# A nanobody against a putative pterin-4-alpha-carbinolamine dehydratase

How do you cover an oily patch that is fringed with charges? This site on a putative pterin-4-alpha-carbinolamine dehydratase mixes aromatic rings with arginines and glutamates, beside an exposed strand edge. A binder has to displace water without stranding a polar group.

The target is: MSPLADGEVAAELARTPGWKRSGQAIERTYRFEDFKEAMIFVNRVAWVAERAGHHPDVTIHYNEVTLSVWTHSDGGLTQKDFSLARSIDRPSTS

We start from this nanobody: QVQLVESGGGLVQAEGSLRLSCLVSGDVASLNNIGWYRQAPGKQREFVARILLDGTIKYADSVRGRFTISKDNSKKTLYLQMGSLQPEDTAVYYCRLLDSRDYWGQGTQVTVSS

Predicted starting complex, target first:
């Protein structure tokens, strides 16, 4: 499987607000009122990732969470990375 | 470069109403994780109303039922409709956006006269 070309990455980023390319990955940093809110978000990310079968790297600094996503098996960015990012950012309906 | 500009503050009679606006400019992901805080003279800054990242709305107990937070995504504007205003609502009201960074507006003064 081949990663997306640079033009395709740019197009996907345009449809994925808040995310930016960082090396081989796309990243987004989220800030919260406190540690509790950050951890609630991280747990929701865990559920979304498990459902998608695709997982981000998660870095937690107190009230700050950074998600980093790329497709290791394909050596770059794929549609799965952007689909996951958008799923994580979709508001809750329940 | 993200900026938040509050407007709509002023002097209002007790039991009156006021609507605050916060115009968000710059490259922002969404108008979620955004809210209103206030600081009265001699007091610590306190939470008033927030739209959380997931879209859930929270209010401080002291304003529940009197204030309504809302937004217009097309205008990139957050609102606070304040009703049944009392002298203890007198404060500088700040807009705050928690995006990749913690952004604050410069504040708008609300003064409620008896």
């Amino acid at each position: 499987m081949s990663p997306l070309a640079d033009g395709e990455v740019a197009a996907e980023l345009a449809r994925t607000p808040g995310w930016k390319r960082s090396g081989q990955a796309i990243e987004r940093t989220y800030r919260f009122e406190d540690f509790k809110e950050a951890m609630i978000f991280v747990n929701r990310v865990a559920w979304v990732a498990e459902r998608a079968g695709h997982h981000p790297d998660v870095t937690i600094h107190y009230n700050e969470v950074t998600l980093s996503v790329w497709t290791h098996s394909d050596g770059g960015l794929t549609q799965k990375d952007f689909s996951l990012a958008r799923s994580i950012d979709r508001p809750s309906t329940s | 470069q993200v900026q938040l500009v509050e407007s709509g503050g002023g002097l209002v009679q007790a039991e009156g109403s006021l609507r605050l606006s916060c115009l968000v400019s710059g490259d922002v992901a969404s108008l979620n994780n955004i809210g209103w805080y206030r600081q009265a003279p001699g007091k610590q800054r306190e939470f008033v109303a927030r739209i959380l990242l997931d879209g859930t709305i929270k209010y401080a107990d002291s304003v529940r039922g009197r204030f309504t937070i809302s937004k217009d995504n097309s205008k990139k504007t957050l609102y606070l409709q304040m009703g049944s205003l009392q002298p203890e609502d007198t404060a500088v009201y700040y807009c705050r956006l928690l995006d990749s960074r913690d952004y604050w507006g410069q504040g708008t003064q609300v003064t409620v006269s008896s």

Every structure and binding outcome here comes from calculation, with nothing measured. Numbering is sequential along each chain. Each mutant is compared with the template, our best design so far.

At the start, the binder's Asn33 and Asp99 hydrogen-bond to the backbone of target Arg31. Its Asp99, Arg96 and Arg50 form salt bridges with target Arg28, Glu33 and Glu37, respectively.

## The aromatic patch

We begin with S30E/L53F. The binder's Ser30, in CDR1, has no lasting contact, while Leu53, in CDR2, rests on target Tyr30, Phe32 and Phe41. Predicted affinity is essentially unchanged, so the template stays. Glu30 meets target Pro91, Phe53 trades target Tyr30 for Ile40, and binder Asp27 gains a hydrogen bond to the target's Gly18 backbone. These contacts bring no apparent net gain.

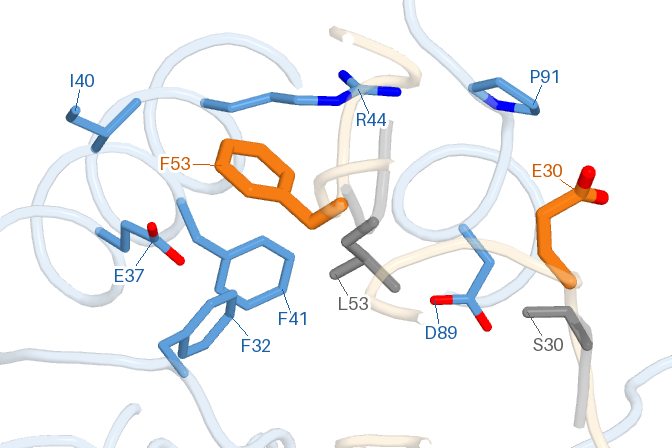
S30E/L53F near target Phe32, Ile40, Phe41 and Pro91, with old side chains gray, new ones orange and target residues blue. In every panel, a dashed line is a polar contact in that particular model; the description keeps to bonds found in a majority of the models.

D27E/L53F/S100D puts the same ring in different company. Asp27, in CDR1, has no steady partner, and Ser100, in CDR3, grazes target Thr29 and Arg31. This mutant is expected to be a stronger binder and becomes the template. Phe53 again covers target Phe32, Ile40 and Phe41, and binder Leu98 adds target Glu33. Glu27 and Asp100 gain no contacts, although an acid near Arg31 may help electrostatically. We cannot apportion the credit.

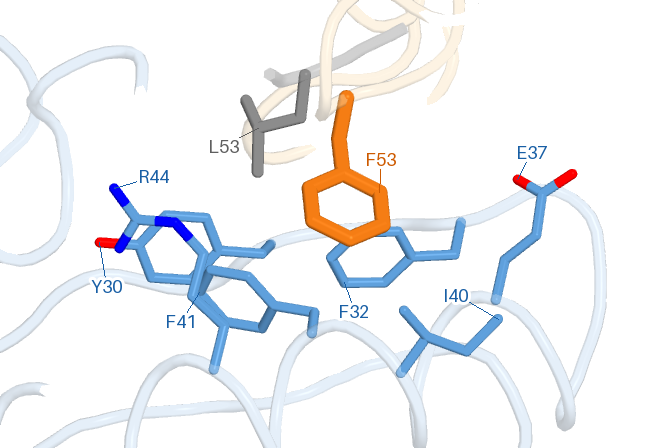
L53F among target Tyr30, Phe32, Ile40 and Phe41.

R50L/F53I changes that ring along with CDR2's Arg50, which lies against target Glu33 and pairs with Glu37. Predicted affinity falls sharply. No reliable pose emerges, perhaps because leucine cannot replace the salt bridge and isoleucine lacks the ring's flat face.

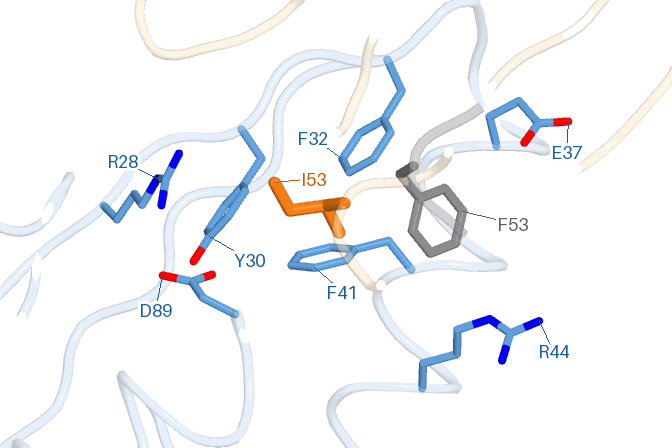
F53I near target Tyr30, Phe32 and Phe41.

## The strand edge and the rim

In CDR3, we try L98I/D102T. Leu98 lies across target Arg31, Phe32 and Glu33, and Asp102 brushes Arg31. The pair is predicted to diminish binding greatly, and the binder's placement becomes uncertain. Branching next to the backbone may fit poorly at 98, or the lost charge may matter.

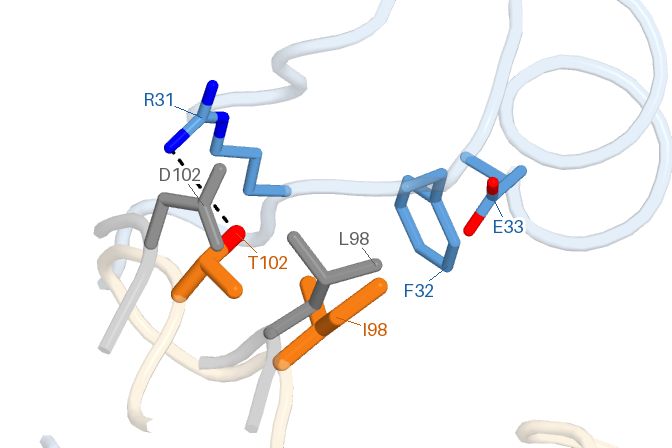
L98I/D102T beside target Arg31, Phe32 and Glu33.

D54E/D102E lengthens two acids: Asp54 in CDR2, which has no stable contact, and that same Asp102. Predicted affinity rises, and we carry both forward. Glu54 just reaches target Pro91, Glu102 holds nothing steadily, and Phe53 shifts from target Ile40 to Tyr30. The binder also loses Tyr37's hydrogen bond and Leu98's contact, both with target Glu33. The contacts do not explain this gain.

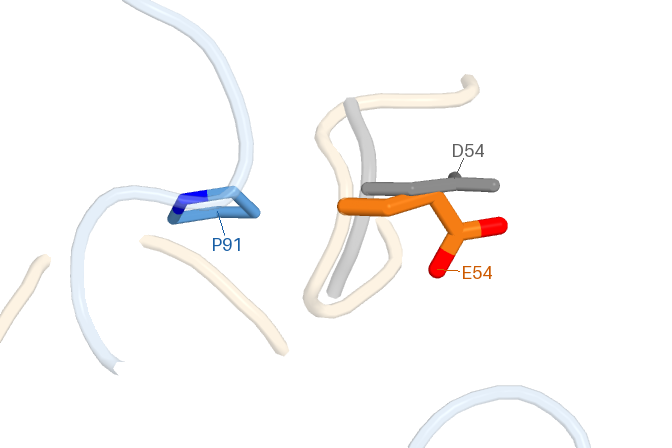
D54E beside target Pro91.

Now take N33G/E54R. Asn33, in CDR1, bonds to the target's Arg31 backbone, while Glu54 skims Pro91. We expect a much weaker binder. The model finds no convincing arrangement. Glycine has no side chain to make that bond, and arginine at 54 could be repelled by target Arg44.

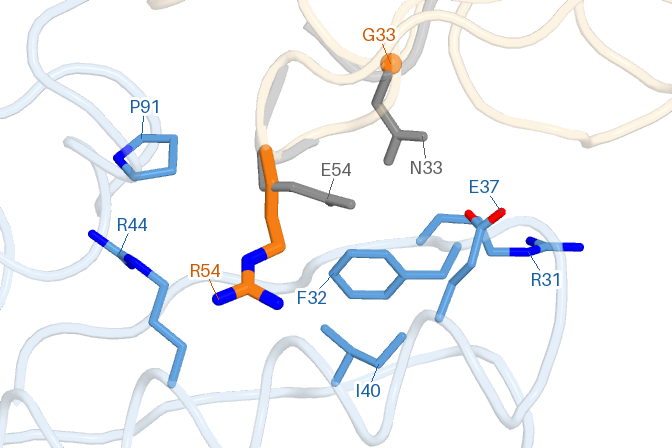
N33G/E54R laid onto the template's pose, near target Arg31, Arg44 and Pro91.

S30E/L52S revisits the unengaged Ser30 and changes CDR2's Leu52, which presses against target Glu37. These mutations are predicted to boost binding, and both join the template. Glu30 lightly touches target Asp89 and Arg90, and Ser52 only grazes Glu37. Elsewhere, binder Ala29 settles on target Pro17, and Glu54 on target Ile40 and Arg44, forming a salt bridge with the latter. Removing a greasy side chain beside a carboxylate may let the loop seat better, though neither mutation is tested alone.

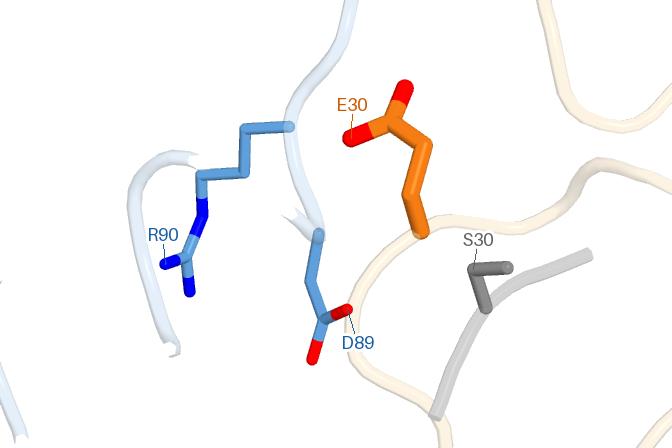
S30E beside target Asp89 and Arg90.

## The helix face and its neighbors

N33M/F53L/E54V replaces the binder's asparagine at the strand edge, its ring on target Tyr30, Phe32 and Phe41, and its acid at target Ile40 and Arg44. Predicted affinity drops steeply, with no dependable pose to inspect. Methionine and valine cannot reproduce the hydrogen bond and salt bridge, a plausible cause.

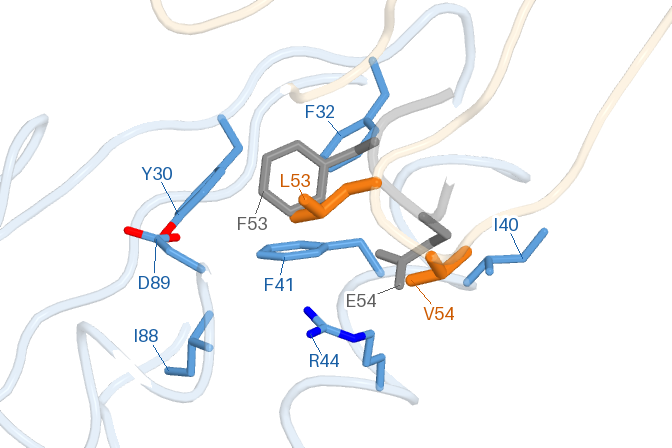
F53L/E54V near target Phe32, Ile40, Phe41 and Arg44.

F53L/D100S restores two starting residues, replacing that ring and the acid that brushes target Thr29 and Arg31. The result is expected to be a far weaker binder. Leu53 keeps target Phe32 and Phe41 but loses Tyr30, while Ser100 makes a hydrogen bond involving backbone with target Arg31. That bond seemingly cannot offset reduced coverage, lost charge, or both.

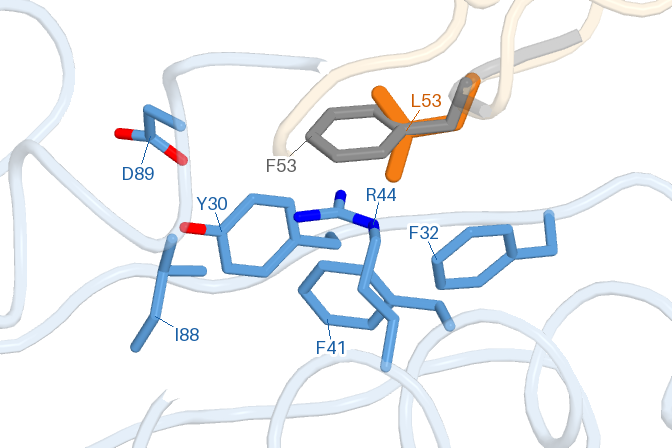
F53L against target Tyr30, Phe32 and Phe41.

Consider E27Q/S52A/D100N. In this template, Glu27 rests on target Pro17, Ser52 grazes target Glu37, and Asp100 skims target Thr29 and Arg31. Together the mutations are predicted to diminish binding substantially. Gln27 and Ala52 have no lasting contacts, Asn100 sits much as the acid did, and binder Glu54 lets go of target Ile40 and Arg44. The amides preserve shape, so lost charge is a suspect, as is the missing hydroxyl at 52.

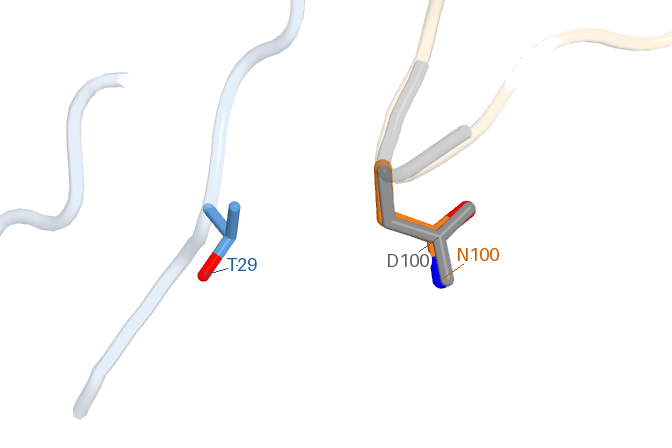
D100N beside target Thr29.

With A29M/N32I/E54Y, we alter CDR1's Ala29, on target Pro17, and Asn32, just touching target Pro91, plus the acid paired with target Arg44. Predicted affinity falls a long way. The complex cannot be modelled with confidence. Added bulk may crowd the rim, and tyrosine gives up the salt bridge.

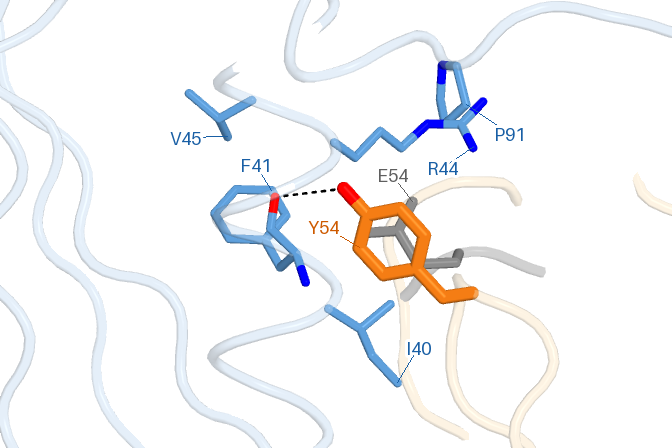
E54Y near target Ile40, Phe41 and Arg44.

E27D/F53L/E54G shortens the binder side chains on target Pro17, the aromatic patch and Arg44. Here we expect a much weaker binder. Asp27 bonds to the target's Gly18 backbone and Glu30 meets target Pro91, but Leu53 misses target Tyr30 and Gly54 holds nothing. The gains at the edge probably cannot repay the losses in CDR2.

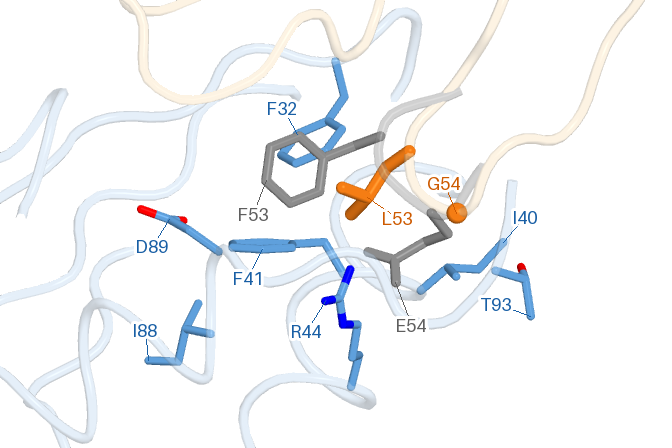
F53L/E54G near target Phe32, Ile40, Phe41 and Arg44.

S52G/F53I stays within CDR2, changing the serine beside target Glu37 and the ring on the patch. Predicted affinity falls heavily. Gly52 still grazes Glu37, and Ile53 touches target Phe32, Glu37, Ile40 and Phe41, but not Tyr30. Binder Glu30 gains target Pro91, while Ala29 leaves target Pro17 and Glu54 stops lying against target Arg44. A different shape at 53, or a looser loop, may unseat these neighbors.

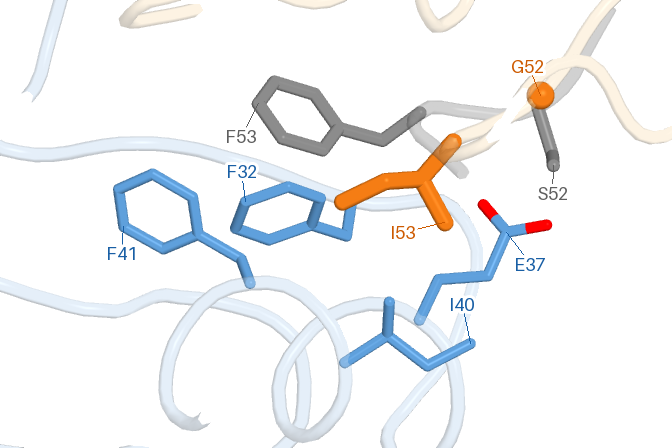
S52G/F53I near target Phe32, Glu37, Ile40 and Phe41, with the template laid onto the mutant's pose.

## Around target Arg31 and Glu37

N33R/E102Q changes the binder's Asn33, bonded to the target's Arg31 backbone, and Glu102, now brushing that same residue. This is predicted to diminish binding severely, and no trustworthy pose appears. A long cation may neither fit the strand edge nor tolerate the target's arginines.

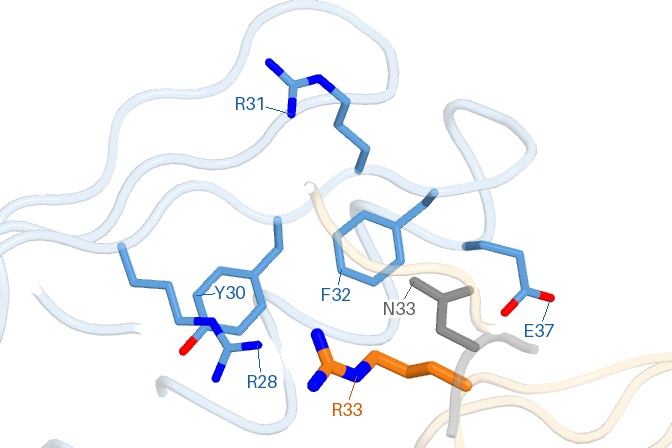
N33R near target Arg28, Tyr30, Arg31 and Phe32.

N33P/L98I/D100S combines that asparagine with Leu98, on target Arg31, Phe32 and Glu33, and Asp100, near target Thr29 and Arg31. The mutant is expected to be a far weaker binder. Its position is unresolved. Proline cannot donate a hydrogen bond, though either CDR3 mutation could also contribute.

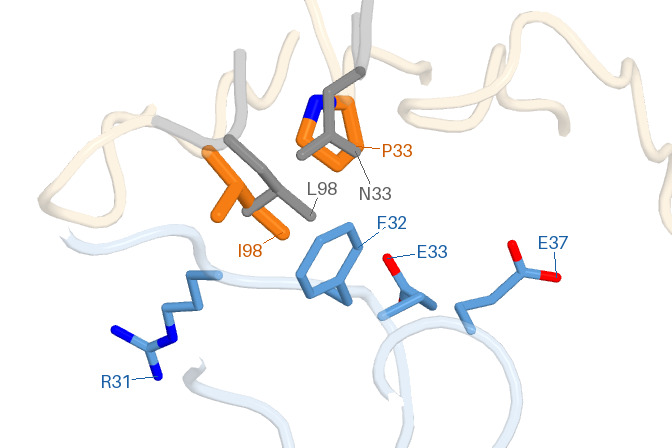
N33P/L98I beside target Arg31, Phe32 and Glu33.

In A29W/R50H/K58Y, Ala29 starts on target Pro17, while CDR2's Arg50 and Lys58 both pair with target Glu37, Lys58 despite the nearby target Lys36. Predicted affinity plunges, and the docking is uncertain. Tyrosine and a mostly neutral histidine probably leave Glu37 without its counter-charges, and tryptophan may be too large.

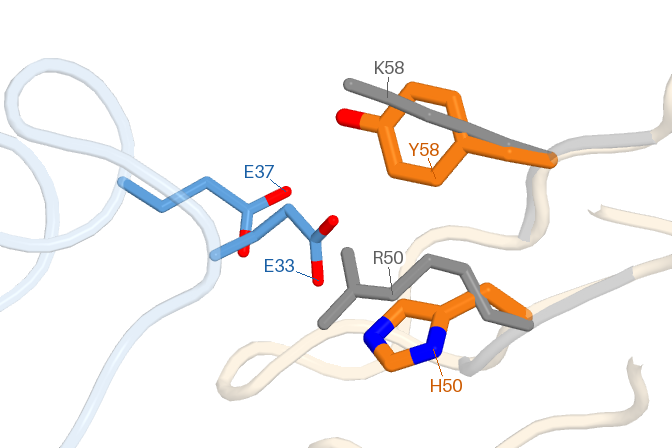
R50H/K58Y laid onto the template's pose, beside target Glu33 and Glu37.

## What this target wants

The best design carries D27E/S30E/L52S/L53F/D54E/S100D/D102E. It has a confidently modelled interface and is expected to be a much stronger binder than our starting point.

Its sequence is: QVQLVESGGGLVQAEGSLRLSCLVSGEVAELNNIGWYRQAPGKQREFVARISFEGTIKYADSVRGRFTISKDNSKKTLYLQMGSLQPEDTAVYYCRLLDDREYWGQGTQVTVSS

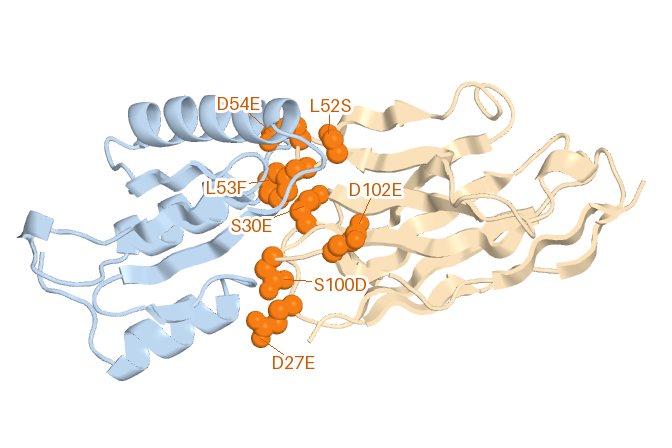
The final complex, with the target pale blue, the binder pale orange and side chains that differ from the start as orange spheres.

The predictions favor phenylalanine at binder position 53, over target Tyr30, Phe32 and Phe41, with a small polar Ser52 beside it. Along the strand, they favor keeping Asn33 and Asp99 bonded to the target's Arg31 backbone, and Leu98 lying across Arg31 to Glu33.

Around that core, they favor matched charges: binder Glu54 with target Arg44, Asp99 with Arg28, Arg96 with Glu33, and Arg50 and Lys58 with Glu37. The binder's Glu27 and small Ala29 cover target Pro17, and acids at 30, 100 and 102 may help despite little direct contact.

The predictions argue against replacing Asn33, trading Phe53 for an aliphatic residue, putting isoleucine at 98, adding bulk at 29, and neutralizing or reversing the paired charges. Since every mutant combines mutations, each of these preferences remains an inference.